Substitutions in a nanobody against an ABM domain-containing protein

The target is an ABM domain-containing protein from Actinomycetes: MSDIRSQSSAPAEHALAEGMPVPPSGALFVQIKLQARPGRTEAAEQAIEKIITPTRANPDCLEFRVLRYRDDPRAFTLLEHWTSMKATDAHGESDYMADYLATREDNFEVLSVDFIHELQPPIPAP

The starting nanobody, numbered sequentially along its chain, is: DVQLVESGGGLVQAGGSLRLSCAASGFTFSRVSMYWGRQAPGKGREWVSGISLTGKNTAYASSVKGRFTISRDNAKNTLYLQMNNLKPEDTALYYCVKAINIGGIILEEPSELSYWGQGTQVTVSS

Computed backbone of the complex, before any changes:
Amino acid sequence: MSDIRSQSSAPAEHALAEGMPVPPSGALFVQIKLQARPGRTEAAEQAIEKIITPTRANPDCLEFRVLRYRDDPRAFTLLEHWTSMKATDAHGESDYMADYLATREDNFEVLSVDFIHELQPPIPAP
Amino acid sequence: DVQLVESGGGLVQAGGSLRLSCAASGFTFSRVSMYWGRQAPGKGREWVSGISLTGKNTAYASSVKGRFTISRDNAKNTLYLQMNNLKPEDTALYYCVKAINIGGIILEEPSELSYWGQGTQVTVSS
Repeated sequence: MSDIRSQSSAPAEHALAEGMPVPPSGALFVQIKLQARPGRTEAAEQAIEKIITPTRANPDCLEFRVLRYRDDPRAFTLLEHWTSMKATDAHGESDYMADYLATREDNFEVLSVDFIHELQPPIPAP
Repeated sequence: DVQLVESGGGLVQAGGSLRLSCAASGFTFSRVSMYWGRQAPGKGREWVSGISLTGKNTAYASSVKGRFTISRDNAKNTLYLQMNNLKPEDTALYYCVKAINIGGIILEEPSELSYWGQGTQVTVSS
């Protein structure tokens, strides 16, 4: 755990503003809901499974979970946590995403993309 | 660095046509959704049209549907907007917009996390 600064990393531009410690910022939580198109569930699952390991190996990926709904075999949700907007942008343009993106529109309907916040436990009062 | 350079704006009489172009560089154009946005004098930015990375899917604001056609040429890294039957209310600064990549999904509508060009002015006289 870092000491007084309590700041492992802040965006470089943000960190240069003053002499004060800046908590990590620019982190991005995203929830994506997808539905495999009719007749495409197996192909969609195979395509999205291939990106899990390389996405998690990305040093800017803090969390990447691909989840299936128990009551709907065509429904998927992705829970993603990235260090920054730039990280998500670079991820989407990475070579490991190319095959998935080539078939994404044929395999999936995108039901929603939500930017969300993770609730944190209360910070003890000083 | 992402660069988006719009051209093709100008002064045109109501009922006329214009074709806007956007030269894109600094990213893999064929892997991202693209948009046109606009800002009329004294108003906020508004979404006009969007096109998926393959061009298979397009969407339009209700105010322009049937009059505007978005297209892209991935070999030339160029986005287009054909504007027909122009009306005085179409007068605005028109922007080329690159969508941010979110977990392998590109938003079809602009968000605060999108990259915007400098714009090209379209003025429609009555």

All structures and binding effects here are model predictions, and experiments might show something different.

1. Q: What does Leu113→Tyr in the binder's CDR3 do? A: Predicted binding is about the same, so the starting design remains the parent. Tyrosine keeps leucine's contacts with target Met85 and Phe115 and also reaches Val22 and Leu28. The contacts do not explain why this wider reach brings no gain.

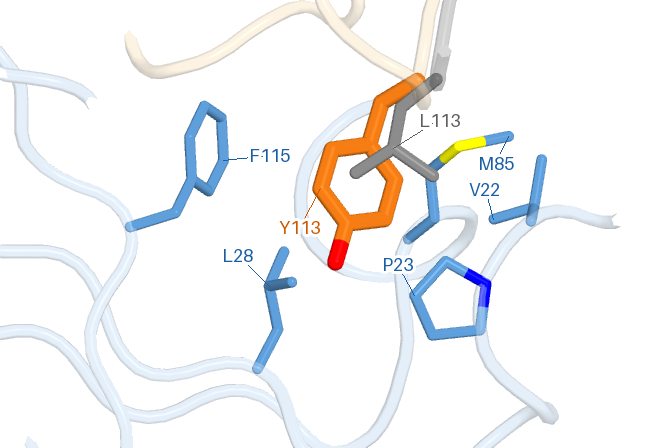
Leu113→Tyr near target Val22, Leu28, Met85 and Phe115, with the old side chain gray, the new one orange and target residues blue. Each close-up shows one of several predicted models, with close polar atoms joined by dashes; the text counts only contacts that most of the models share.

2. Q: How does Asn101→Leu in CDR3 fare? A: It scores below the parent and is dropped. Asn101 lies against target Asp89 and Gly92, and its backbone hydrogen-bonds to Thr88 and Asp89. The variant has no reliable pose, so a poor fit for leucine in this polar spot is only an inference.

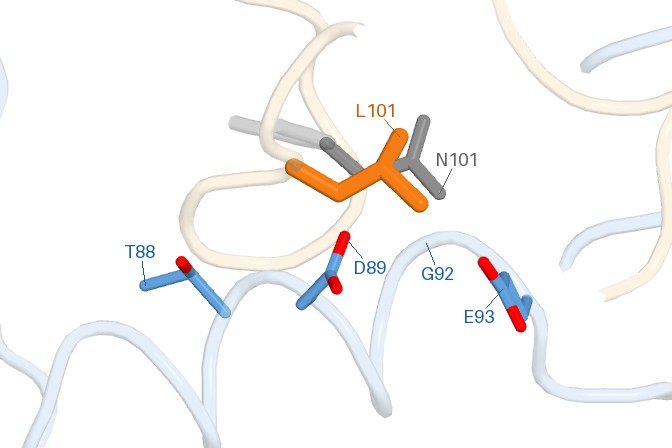
Asn101→Leu laid onto the parent's pose, beside target Thr88, Asp89, Gly92 and Glu93.

3. Q: What follows from Phe27→Asn + Gly103→Thr? A: Computed binding hardly moves, and the parent stays. In CDR1, position 27 gives up a faint contact with target Glu93. In CDR3, Thr103 gains target Phe115, but binder Leu107 leaves Val113 and Phe115, and binder Gly104 loses its backbone hydrogen bond to Arg104. Gains and losses may cancel.

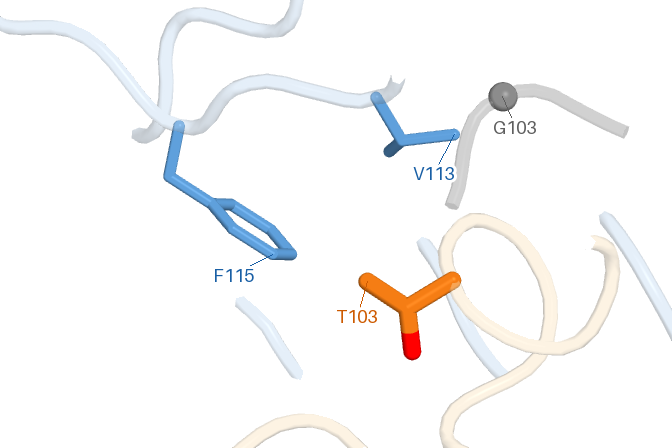
Gly103→Thr beside target Val113 and Phe115.

4. Q: What is the effect of Arg31→Ile + Ile100→Phe? A: The pair scores level with the parent and is not kept. Position 31 trades a hydrogen bond and a salt bridge, to target Glu93 and Asp95, for packing against Glu93 and Leu101. Phe100 keeps target Met85 and adds Asp89, while other CDR3 residues lose contacts.

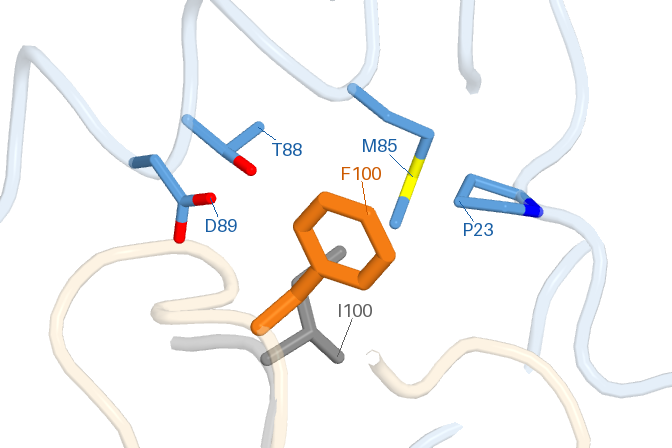
Ile100→Phe near target Met85, Thr88 and Asp89.

5. Q: What happens with Glu112→Phe in CDR3? A: Predicted binding is much stronger, and this design becomes the parent. The glutamate has no lasting contact with the target, whereas phenylalanine rests against target Phe115. Covering that aromatic side chain probably helps, as may removing a negative charge near an acidic target. The pose also shifts, bringing binder Thr28 and Arg31 against target Glu93.

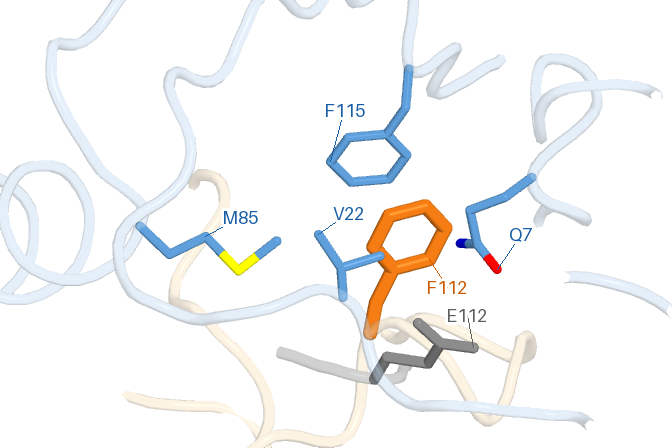
Glu112→Phe near target Val22, Met85 and Phe115.

6. Q: How does Thr54→Asn + Gly104→Gln compare? A: Computed binding goes down sharply, and the pair is discarded. In the parent, Thr54 hydrogen-bonds to target Glu105, and Gly104 grazes target Leu101 and Arg104. No dependable pose emerges for the variant. Glutamine may crowd the CDR3 loop, but either substitution could be responsible.

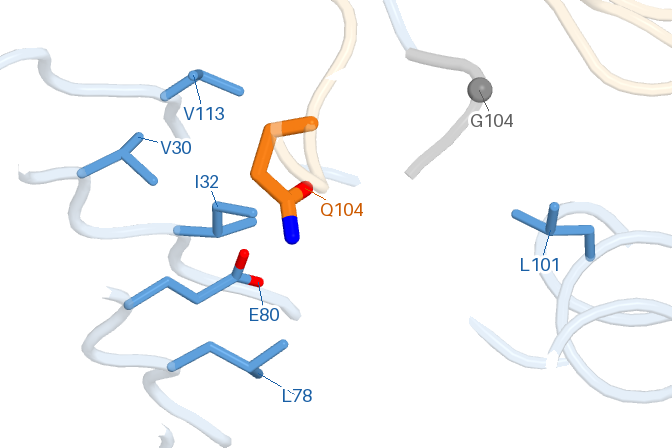
Gly104→Gln laid onto the parent's pose, near target Val30, Ile32, Glu80 and Leu101.

7. Q: What about Glu109→Arg + Phe112→Asp, both in CDR3? A: They score far below the parent, which stays. Arg109 finds no stable partner where glutamate brushed target Gln7. Asp112 gives up target Phe115 and only skims Pro21, while binder Asn57 loses its hydrogen bond to Glu105. The missing aromatic contact is a plausible cause.

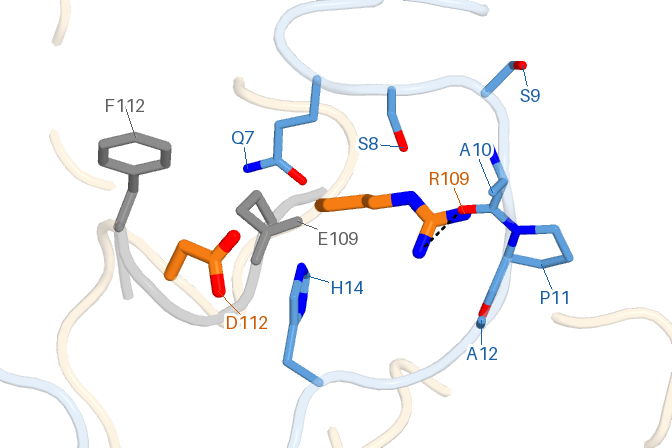
Glu109→Arg + Phe112→Asp, with target residues Gln7 through Ala12 and His14.

8. Q: How does Asn57→Leu + Phe112→Asp turn out? A: This pair is expected to reduce affinity greatly and is set aside. Leu57 cannot make asparagine's side-chain hydrogen bonds, and the links to target Met1 and Glu105 disappear. Asp112 again loses target Phe115. Two large drops sharing Asp112 make it a suspect, though neither isolates it.

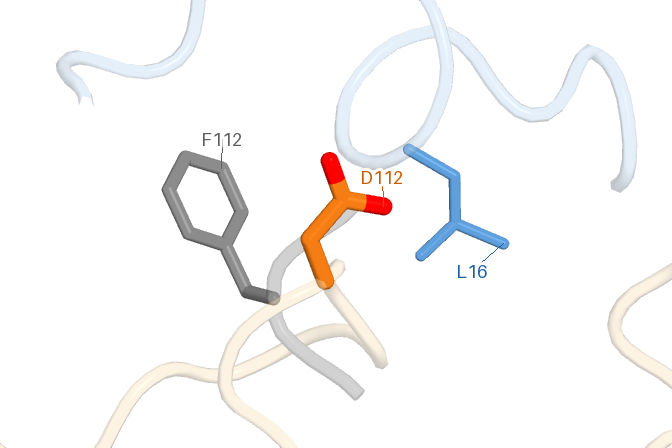
Phe112→Asp beside target Leu16.

9. Q: What does Phe27→Leu + Gly104→Ala do? A: Predicted binding is weaker, so the parent stands. Position 27 grazes target Glu93 before and after, and Ala104 keeps glycine's faint contact with target Arg104. These contacts explain little. Both variants replacing Gly104 score lower, hinting that the loop needs glycine's small size or flexibility.

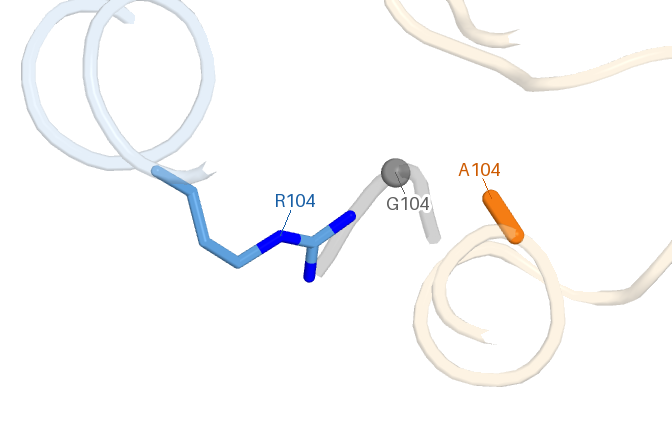
Gly104→Ala beside target Arg104.

10. Q: What comes of Val32→Tyr + Asn57→Thr? A: Computed binding goes up greatly, and both substitutions enter the parent. In CDR1, valine hardly reaches target Glu93, but the longer tyrosine hydrogen-bonds to it and packs against both it and Asp89. In CDR2, Thr57 loses target Met1 but holds Glu105 through backbone and side chain. Binder Thr28 and Arg31 gain hydrogen bonds, although Arg31 loses its salt bridge to target Asp95. The credit cannot be divided between the substitutions.

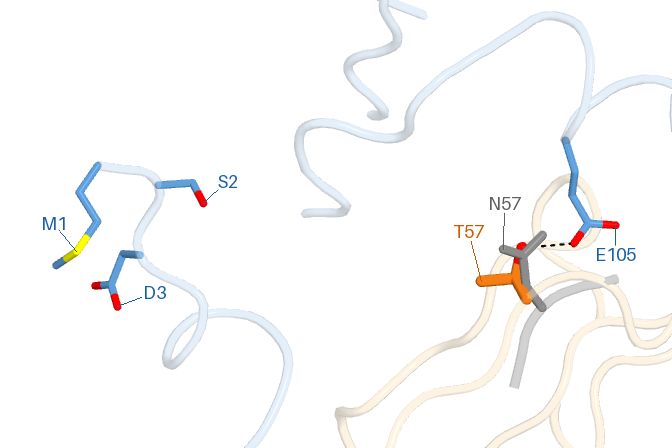
Asn57→Thr near target Met1, Ser2, Asp3 and Glu105.

11. Q: How does Ile100→Pro + Asn101→Arg fare? A: It scores far below the parent and is dropped. Pro100 keeps target Met85 but loses Phe115. Arg101 forms a salt bridge with target Glu80, yet also sits close to the positive target Arg104, to which binder Gly103 loses its backbone hydrogen bond. Repulsion and loop distortion may outweigh the new bridge.

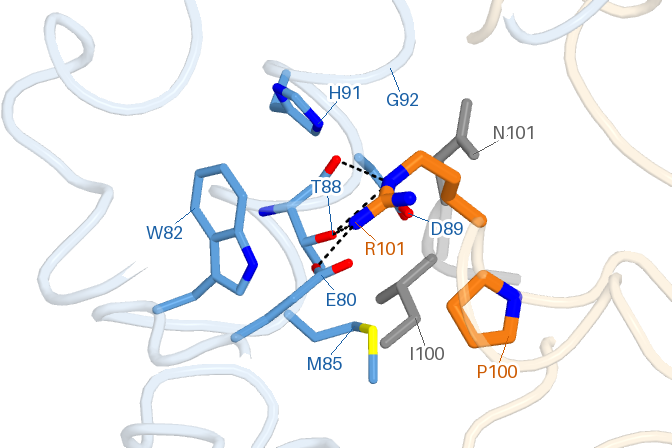
Ile100→Pro + Asn101→Arg near target Glu80, Met85, Thr88, Asp89 and His91.

12. Q: What is the effect of Lys56→Arg + Thr57→Asn in CDR2? A: Predicted binding is much weaker, and the parent is retained. Arg56 preserves the salt bridge to target Asp106 and adds a hydrogen bond to the Glu105 backbone. Asn57, however, loses both of threonine's hydrogen bonds to Glu105. That loss seems the likelier cause, though it is not tested alone.

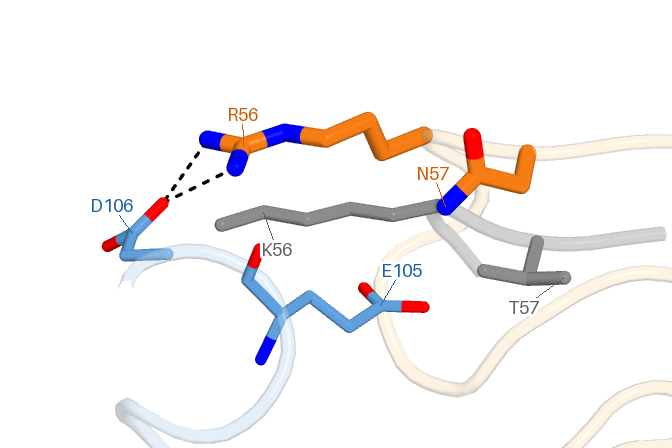
Lys56→Arg + Thr57→Asn beside target Glu105 and Asp106.

13. Q: What happens with Leu53→Phe + Ile105→Asp? A: Computed binding goes down steeply, so neither is kept. Phe53 retains target Leu101 and adds Glu105. Ile105 nestles among target Ile32, Arg104, Val110 and Val113, whereas aspartate merely brushes Val113. A charged group probably suits this largely hydrophobic patch poorly.

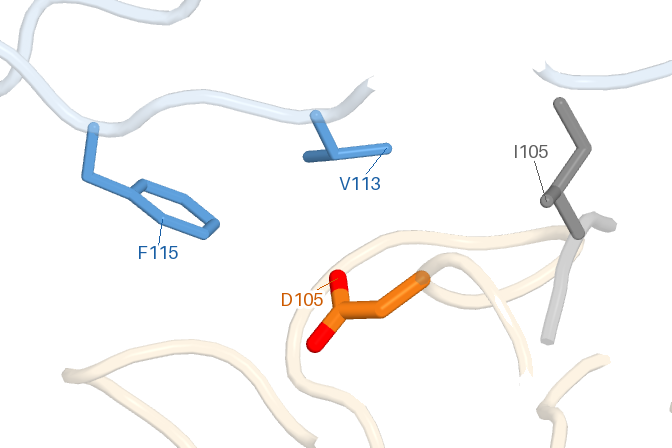
Ile105→Asp near target Val113 and Phe115.

14. Q: How does Thr28→Leu + Ile100→Pro compare? A: It scores about even with the parent, which stays. Leu28 still lies against target Glu93 but loses threonine's hydrogen bond. Pro100 keeps target Met85, while both it and binder Leu107 lose Phe115. These lost contacts appear dispensable.

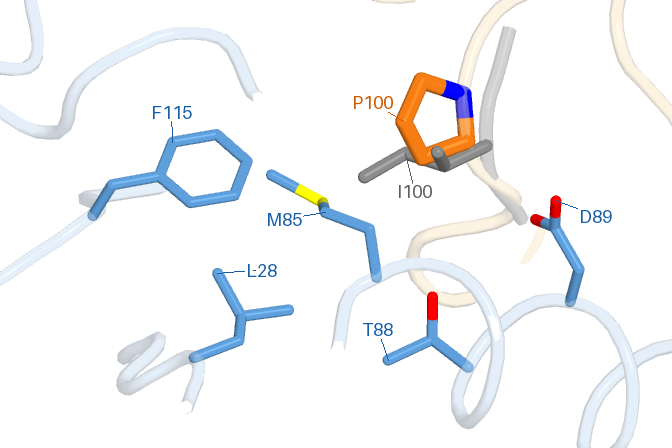
Ile100→Pro near target Leu28, Met85 and Phe115.

15. Q: What does Ile100→Pro do alone? A: Predicted binding is essentially unchanged, and Ile100 is retained. Proline again holds target Met85 without reaching Phe115. Its tolerance here points to Arg101 as the main cause of the drop in step 11.

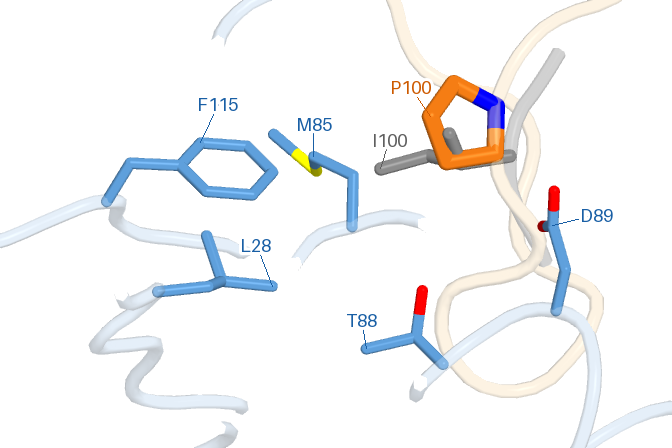
Ile100→Pro alone, near target Met85, Thr88, Asp89 and Phe115.

16. Q: What follows from Thr57→Val + Ser111→Ile? A: The pair is expected to reduce affinity and is left out. Valine resembles threonine in shape but lacks its hydroxyl, and it touches target Glu105 without either hydrogen bond. Ile111 only skims target Pro24, where serine had no steady partner. The lost bonds plausibly account for the decline.

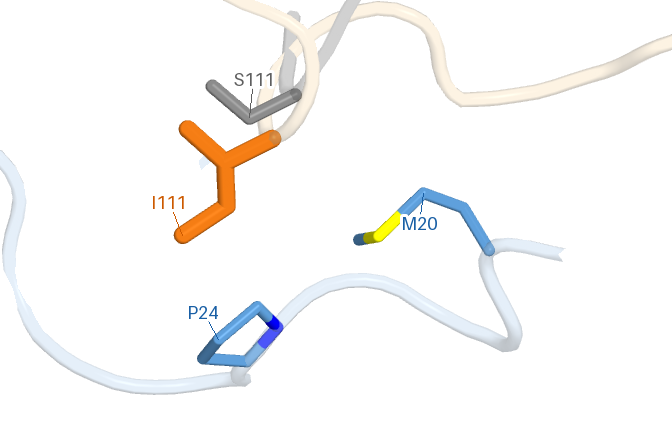
Ser111→Ile near target Met20 and Pro24.

17. Q: How does Asn101→Arg fare by itself? A: It scores far below the parent and is discarded. The backbone hydrogen bonds to target Thr88 and Asp89 vanish, and arginine lies against Phe115 instead. Binder Tyr32, Ile100 and Ile102 also lose contacts. Since leucine scores lower too, this site seems to favor a compact, polar side chain.

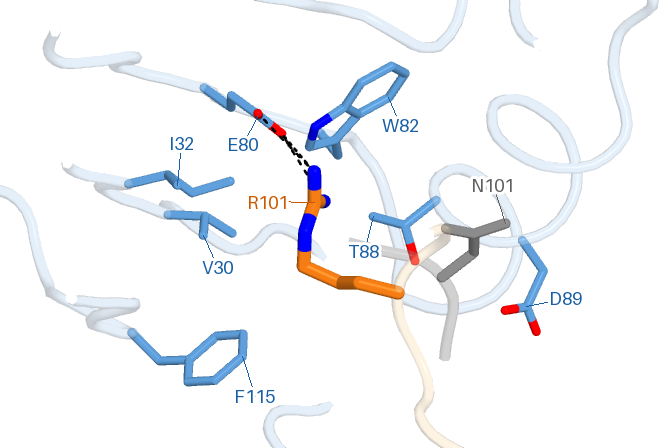
Asn101→Arg near target Glu80, Thr88, Asp89 and Phe115.

18. Q: What about Leu53→Gln in CDR2? A: Predicted binding is weaker, so Leu53 stays. Leucine packs against target Leu101, whereas glutamine hydrogen-bonds to that residue's backbone. Binder Tyr32 loses target Asp89, and Thr57 loses its backbone bond to Glu105. The new polar contacts apparently do not repay these losses.

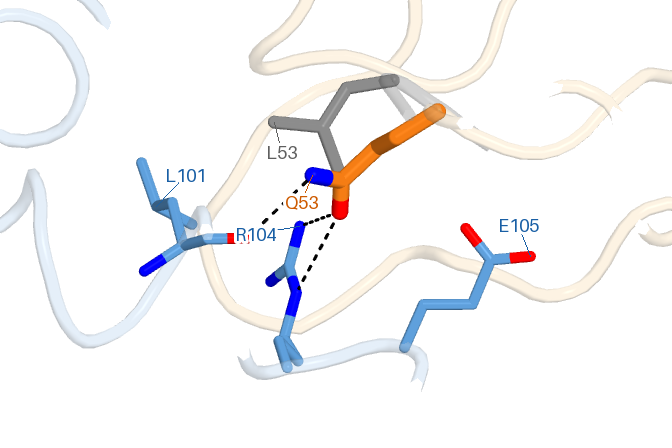
Leu53→Gln near target Leu101, Arg104 and Glu105.

The best design overall comes from step 10 and carries Val32→Tyr + Asn57→Thr + Glu112→Phe. It scores far above the start, with a confidently predicted interface.

Its sequence is: DVQLVESGGGLVQAGGSLRLSCAASGFTFSRYSMYWGRQAPGKGREWVSGISLTGKTTAYASSVKGRFTISRDNAKNTLYLQMNNLKPEDTALYYCVKAINIGGIILEEPSFLSYWGQGTQVTVSS

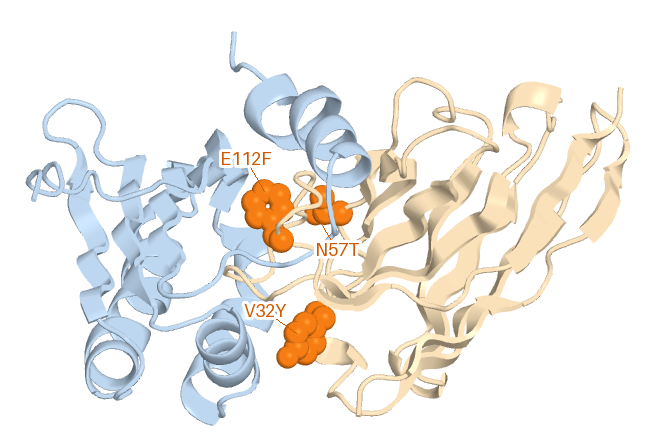
The final complex, with the target pale blue, the binder pale orange and the side chains that differ from the start as orange spheres.

Against the target's hydrophobic strand residues Ile32, Val110, Val113 and Phe115, the predictions favor nonpolar CDR3 side chains: Ile102, Ile105, Leu107 and, with the clearest evidence, aromatic Phe112. Binder Leu53 similarly covers target Leu101.

The target's acidic helix residues call for hydrogen-bond donors and positive charges. Binder Tyr32 and Arg31 meet Glu93, while Ser52, Thr54 and Thr57 surround Glu105. Binder Lys56 pairs with Asp106 and Lys98 with Asp89, and Asn101 holds its backbone against Thr88 and Asp89.

The predictions disfavor leucine or arginine at binder position 101 and glutamine at 53. On evidence from paired substitutions, they also disfavor aspartate at 105 or 112, replacing Gly104 and losing Thr57's hydroxyl. Binder positions 28, 31, 100 and 113 appear more tolerant.